Biochemist: The target is the excreted virulence factor EspC from Actinoplanes: MPDRGAELGVDLYWLSTVANDDLPSVANVFTDASTNLSSAGASVDALMRRPSAFGGGTSPIFEGWHGLHATTLRFLNDTVDSLEDTSRALNLAIDHYTDTDTEAKRAFDEKTAQLGAATPAPVK

The starting minibinder is: MKRRMFESVDEEEELEEEEKEIIKEMKKSLAALKKTYKAIERLLKRLESGKRDIDAYRDLLSDLSRAAKRIKEFIDALEDFIEEAEEEA

Here is the predicted structure of the unmutated complex.
Amino acid sequence: MPDRGAELGVDLYWLSTVANDDLPSVANVFTDASTNLSSAGASVDALMRRPSAFGGGTSPIFEGWHGLHATTLRFLNDTVDSLEDTSRALNLAIDHYTDTDTEAKRAFDEKTAQLGAATPAPVK
Amino acid sequence: MKRRMFESVDEEEELEEEEKEIIKEMKKSLAALKKTYKAIERLLKRLESGKRDIDAYRDLLSDLSRAAKRIKEFIDALEDFIEEAEEEA
Repeated sequence: MPDRGAELGVDLYWLSTVANDDLPSVANVFTDASTNLSSAGASVDALMRRPSAFGGGTSPIFEGWHGLHATTLRFLNDTVDSLEDTSRALNLAIDHYTDTDTEAKRAFDEKTAQLGAATPAPVK
Repeated sequence: MKRRMFESVDEEEELEEEEKEIIKEMKKSLAALKKTYKAIERLLKRLESGKRDIDAYRDLLSDLSRAAKRIKEFIDALEDFIEEAEEEA
């Protein structure tokens, strides 16, 4: 009658899909955005350095852009690092629970085998 | 319905070709930020439907909610900035 390990194992399986599929997918979207913003920043910087592009001085548009761009880019890069750190931490926690709870590991492995029939086979 | 040079020149002097290229890059950046917002919102929705009681899971929900809020702030700021840049004069 103690089903707590089985419930934990199923929960750990879904958490593993977050750690190994969802978080990396989000991190990739953030990395693509970071690359886009870095490219945009380089293009804007090049245009701002041309003499007399706007009557011999920088436009207020470009001054505001630099502040927003720098803050946003830093946030994107920090978020990628945090998502990767979180994925790593979740996998360590999953390993801990499945190593110390035999029923949780059994349920985790059963769930993995079940979804292998509906998706590509999981890697050991 | 392209006008003669006289009217087009006046409007294009307020949005020089270089400013148009810069605004175009800002709009691409905005689209990229909107993709990041949608990606986090999808993940939050998936996590909230899961009903999980693991402490790391709760912390993740909290962190992602804060990240989504921060991204929305950046999107709003960039939209306002682009709008002001297009109105320039």

Structural biologist: All structures and effects on binding here are computed predictions, not measurements.

Biochemist: Which way does affinity move with the binder edits Thr36 to Phe, Ala67 to Thr and Phe81 to Glu?

Structural biologist: Sharply downward, in the prediction, with no reliable pose. Thr36 sat against target Val29 and Phe30, Ala67 grazed target Phe75, and Phe81 covered target Ile61, Gly64 and Trp65. Crowding at 36 or charge on that greasy patch could be responsible.

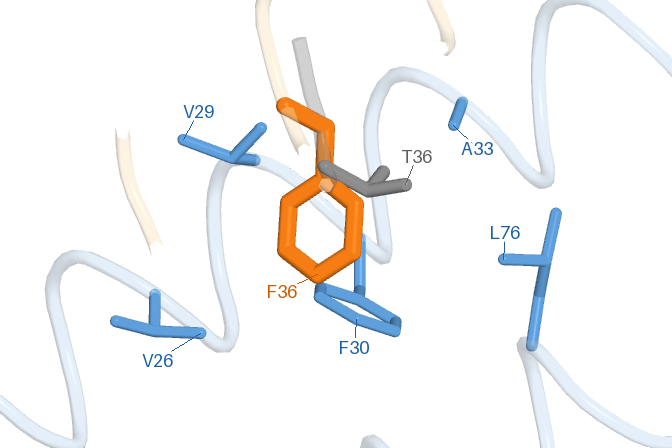
Thr36 to Phe, overlaid on the earlier pose near target Val29 and Phe30 (old side chain gray, new orange, target blue). Only one of the repeated predictions is pictured each time, with dashes for its possible hydrogen bonds; the discussion ignores those that don't recur across predictions.

Biochemist: Should Leu33 to Trp with Ile40 to Leu enhance or reduce affinity?

Structural biologist: It is expected to reduce it greatly. Leu33 met target Thr72 and Leu76, and Ile40 met target Phe30; now no convincing complex forms. Tryptophan may be too large here.

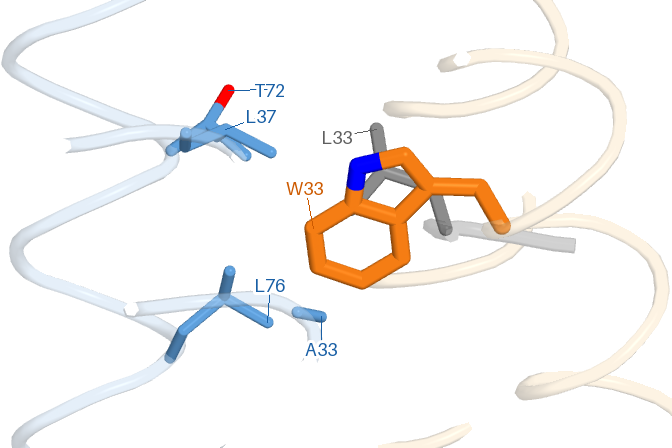
Leu33 to Trp, overlaid on the earlier pose near target Thr72 and Leu76.

Biochemist: Glu19 to Asn and Thr36 to Tyr: keep or toss?

Structural biologist: Toss; predicted binding is far worse. Position 19 loses target Phe54. Tyr36 retains target Phe30 but trades Val29 for Val26 and Thr79, while nearby contacts slip. Both aromatic substitutions suggest limited room at 36, though neither comes alone.

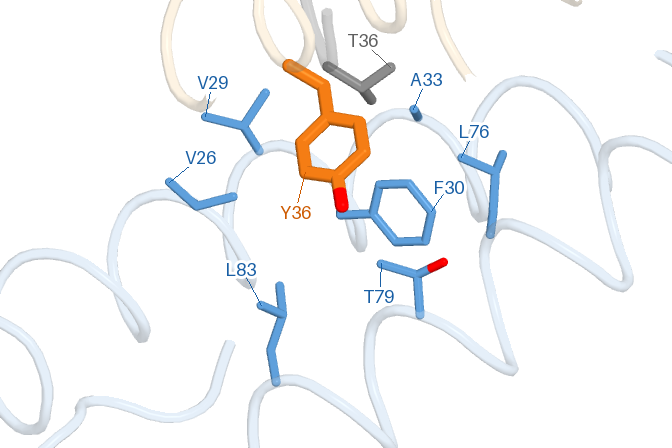
Thr36 to Tyr, with target Val26, Phe30 and Thr79.

Biochemist: Would a variant with Ser29 to Lys and Phe74 to His lose grip?

Structural biologist: Yes, its modelled grip loosens drastically, leaving its placement uncertain. Ser29 touched target Leu37 and made a backbone hydrogen bond with target Asn36; Phe74 lay against target Thr71, Thr72 and Phe75. Long, charged lysine and polar histidine could each disturb that packing.

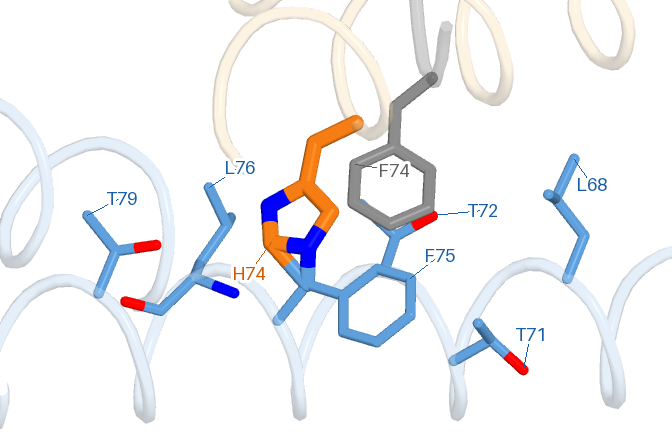
Phe74 to His, with target Thr71, Thr72 and Phe75.

Biochemist: Are Glu25 to Asn, Gly50 to Arg and Ala67 to Arg an upgrade?

Structural biologist: Yes, a predicted upgrade, and all three enter the running best. Where alanine only brushed target Phe75, Arg67 lies along it and hydrogen-bonds to target Thr79 and Ser82. Binder Arg50 gains target Trp14, while Asn25 stays against target Ala40. The arginines' reach probably helps, but the credit is shared.

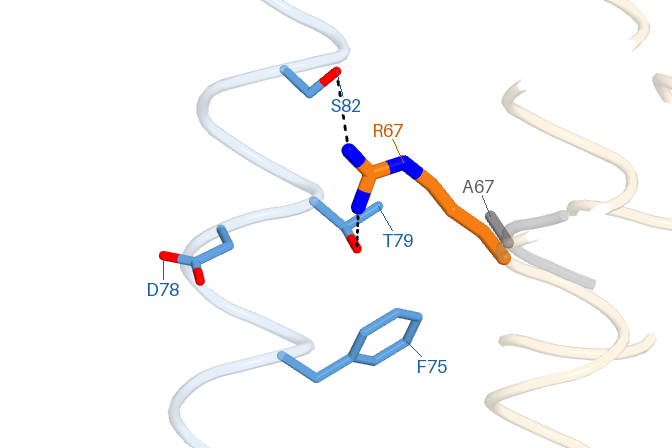
Ala67 to Arg, with target Phe75, Thr79 and Ser82.

Biochemist: Do Glu18 to Leu and Arg46 to Lys make the binder stickier?

Structural biologist: Yes, stickier by prediction, so this becomes the running best. Position 18 gives up a salt bridge with target Arg50 and nestles against target Ser43, Ala46 and Leu47, a largely nonpolar patch that plausibly suits leucine. Lys46 preserves the salt bridge to target Asp22 and adds contact with target Trp14.

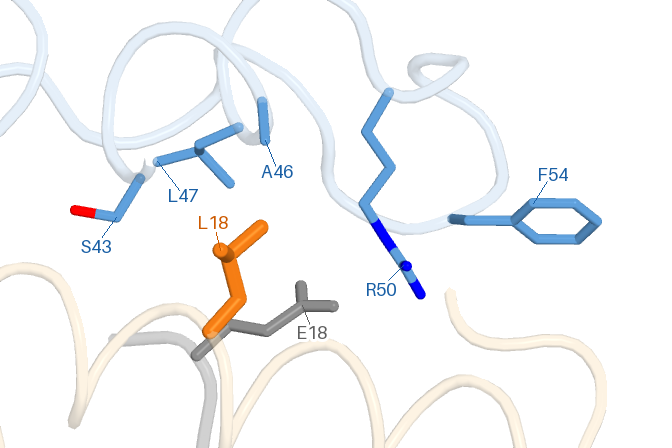
Glu18 to Leu, with target Ser43, Ala46, Leu47 and Arg50.

Biochemist: Where does affinity go with Phe6 to Met, Leu18 to Asp and Glu88 to Tyr?

Structural biologist: Downward, as modelled against the running best. Met6 loses target Phe54, and position 88 still touches target Ile61. Asp18 forms a salt bridge with target Arg50 but leaves target Ser43 and Ala46, hinting that packing matters more here than charge pairing.

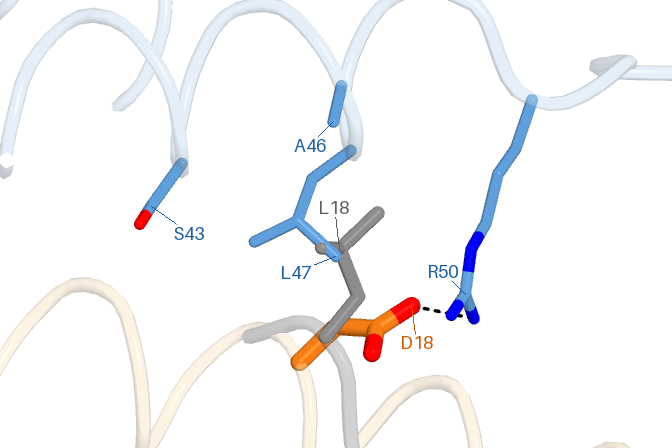
Leu18 to Asp, with target Ala46, Leu47 and Arg50.

Biochemist: Are Glu21 to Lys, Ile40 to Leu and Glu84 to Lys affinity-enhancing or affinity-reducing?

Structural biologist: Expected to be neither, so the running best stands. They keep their respective target partners, Ser43, Phe30 and Ile61. Leu40 seems tolerated, making Trp33 the likelier culprit earlier.

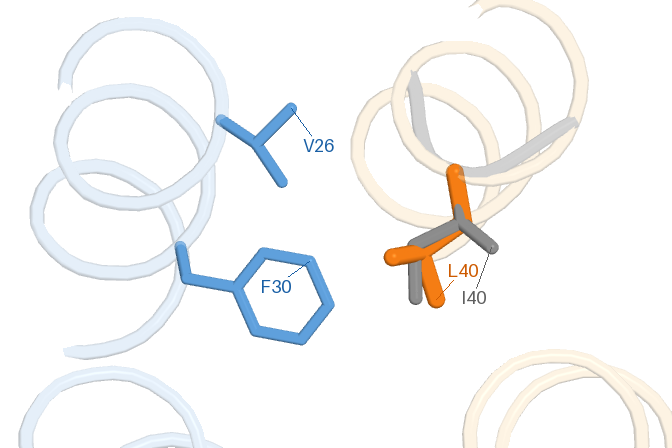
Ile40 to Leu, with target Val26 and Phe30.

Biochemist: Keep or toss Leu43 to His, Asp63 to Arg and Phe74 to Met?

Structural biologist: Toss; computed binding worsens greatly and the pose shifts. His43 stays by target Asp22 and Val26, Arg63 gains a hydrogen bond to target Thr86, and Met74 loses target Leu68, which Phe74 reaches in the running best. Poorer hydrophobic packing may outweigh the new bond.

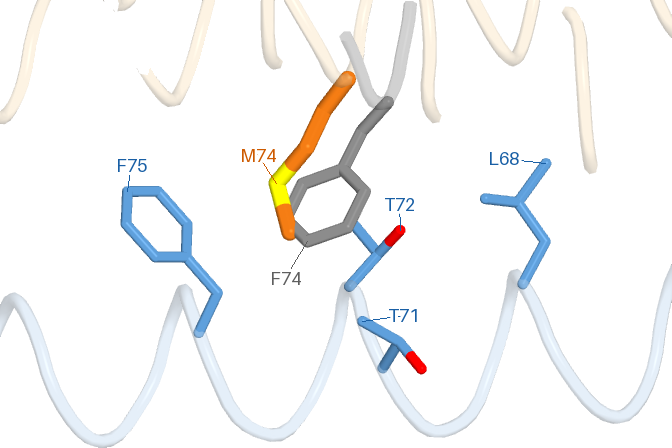
Phe74 to Met, with target Leu68 and Phe75.

Biochemist: Would changing binder Arg50 to Glu and Phe74 to Leu cost grip?

Structural biologist: Yes, the predicted grip loosens. Glu50 only skims target Trp14, where arginine rested. Leu74 holds target Thr72 and Phe75 but loses Leu68 and Thr71, apparently spanning less than the ring.

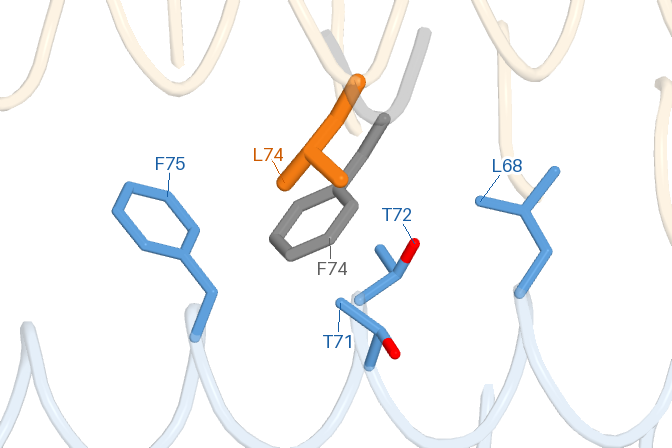
Phe74 to Leu, with target Leu68, Thr71, Thr72 and Phe75.

Biochemist: Is the variant with Ala39 to Asn, Leu60 to Phe and Glu88 to Ser an upgrade?

Structural biologist: No, a large predicted downgrade. Phe60 keeps target Leu23 and adds Thr86, but Asn39 largely abandons target Val26 and Val29, and Ser88 scarcely reaches target Ile61. Those valines may prefer a small, nonpolar neighbor.

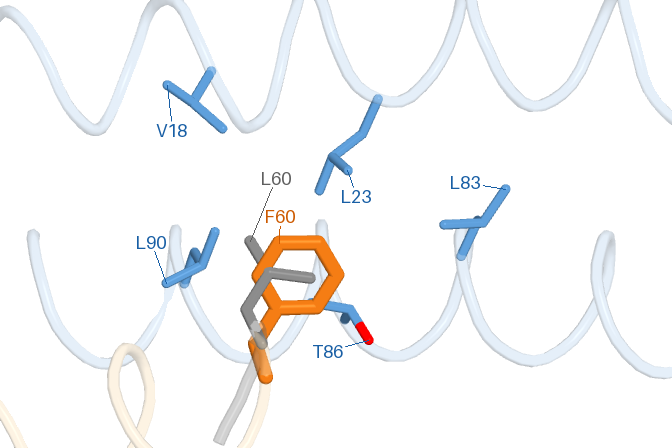
Leu60 to Phe, with target Leu23 and Thr86.

Biochemist: Is the binder stickier with Ile23 to Ser, Lys35 to Phe and Glu84 to Asp?

Structural biologist: No, it is modelled as less sticky. Ser23 loses target Phe62 and Asp84 loses target Ile61, probably because both are shorter. Phe35, like the lysine, hardly meets target Val29.

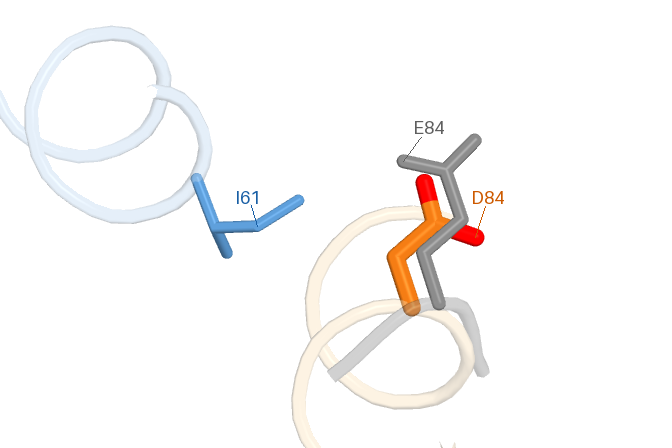
Glu84 to Asp, with target Ile61.

Biochemist: Which direction does affinity take with Ile22 to Leu and Ile71 to Thr?

Structural biologist: Downward, by prediction. Leu22 exchanges target Ser43 and Leu47 for Ile61 and Trp65. Thr71 retains target Phe75 but loses Phe30, suggesting it is too small or polar to bridge both rings.

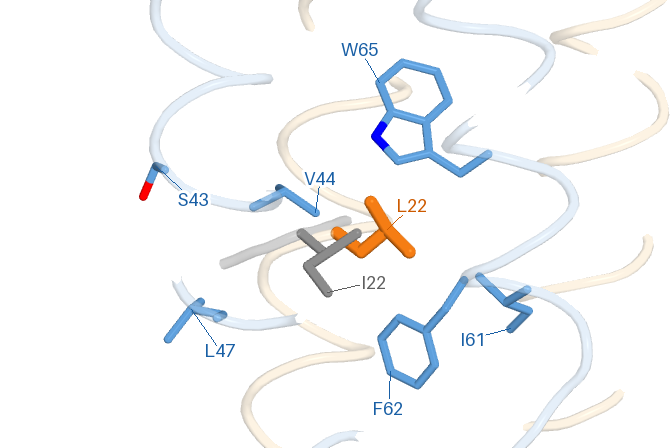
Ile22 to Leu, with target Val44, Leu47, Phe62 and Trp65.

Biochemist: Would Lys35 to Val with Phe74 to Tyr enhance affinity or reduce it?

Structural biologist: A reduction is expected. Position 35 remains marginal beside target Val29. Tyr74 keeps target Thr71 and Phe75 but loses Leu68 and Thr72, so its extra hydroxyl may displace the ring.

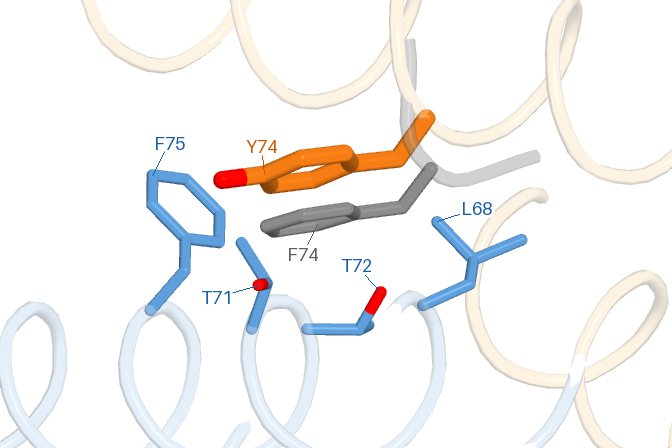
Phe74 to Tyr, with target Leu68, Thr72 and Phe75.

Biochemist: Arg70 to Glu plus Phe74 to Ser: keep or toss?

Structural biologist: Toss; predicted binding falls steeply. Position 70 still leans on target Phe75, but Ser74 manages only a faint touch on target Thr72. Losing the ring's broad packing is the likelier cause.

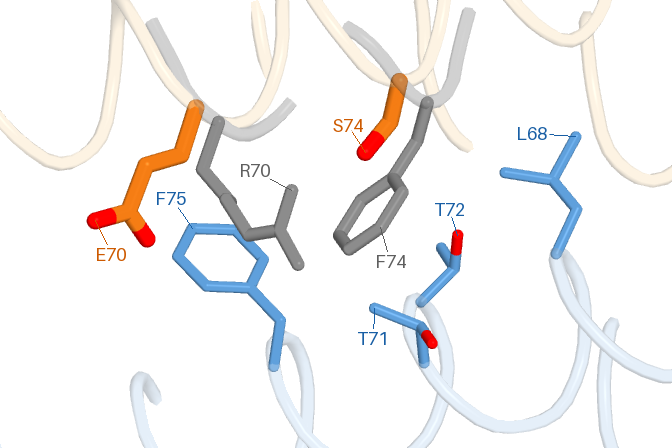
Phe74 to Ser and Arg70 to Glu, with target Thr72 and Phe75.

Biochemist: Would Glu19 to Met, Ile54 to Lys and Arg67 to Gln loosen the grip?

Structural biologist: Yes, severely in the prediction, and no dependable pose emerges. Glu19 touched target Phe62, Ile54 grazed target Asp11, and Arg67 bonded to target Thr79 and Ser82. Glutamine may fall short of those partners, but the contacts don't explain so large a loss.

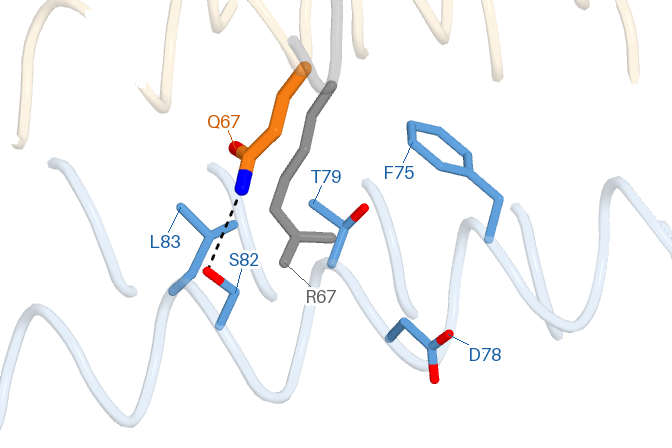
Arg67 to Gln, with target Phe75, Thr79 and Ser82.

Biochemist: Which design is best overall?

Structural biologist: The one carrying Glu18 to Leu, Glu25 to Asn, Arg46 to Lys, Gly50 to Arg and Ala67 to Arg. It has a confidently modelled interface and is predicted to bind far better than the start: MKRRMFESVDEEEELEELEKEIIKNMKKSLAALKKTYKAIERLLKKLESRKRDIDAYRDLLSDLSRRAKRIKEFIDALEDFIEEAEEEA

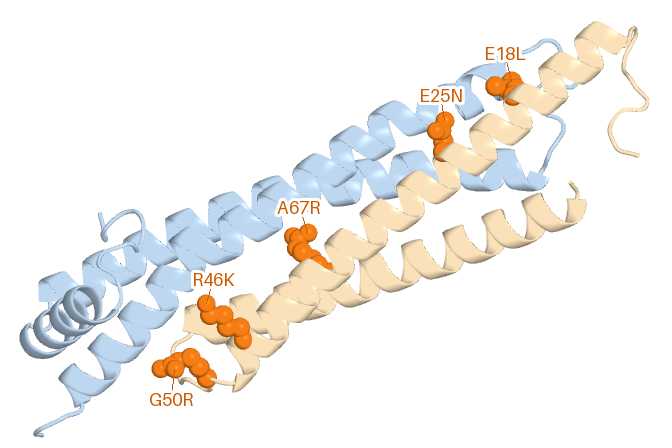
The final complex, with the target pale blue, the binder pale orange and changed side chains as orange spheres.

Biochemist: What does this target want from a binder?

Structural biologist: The predictions favor two helices with a closely fitted hydrophobic face. On the binder, that means phenylalanines at 74 and 81, aliphatic side chains at 18, 22, 23, 33, 43 and 71, isoleucine or leucine at 40, and small residues at 29, 36 and 39. Around these, they favor long, basic side chains: Arg67 toward target Thr79 and Ser82, Lys46 toward target Asp22, and binder Arg50 against target Trp14.

They disfavor bulky rings at binder positions 33 and 36, polar replacements in the hydrophobic face, and every substitute tried for Phe74, even tyrosine. Because the edits come in groups, each single-position preference remains an inference.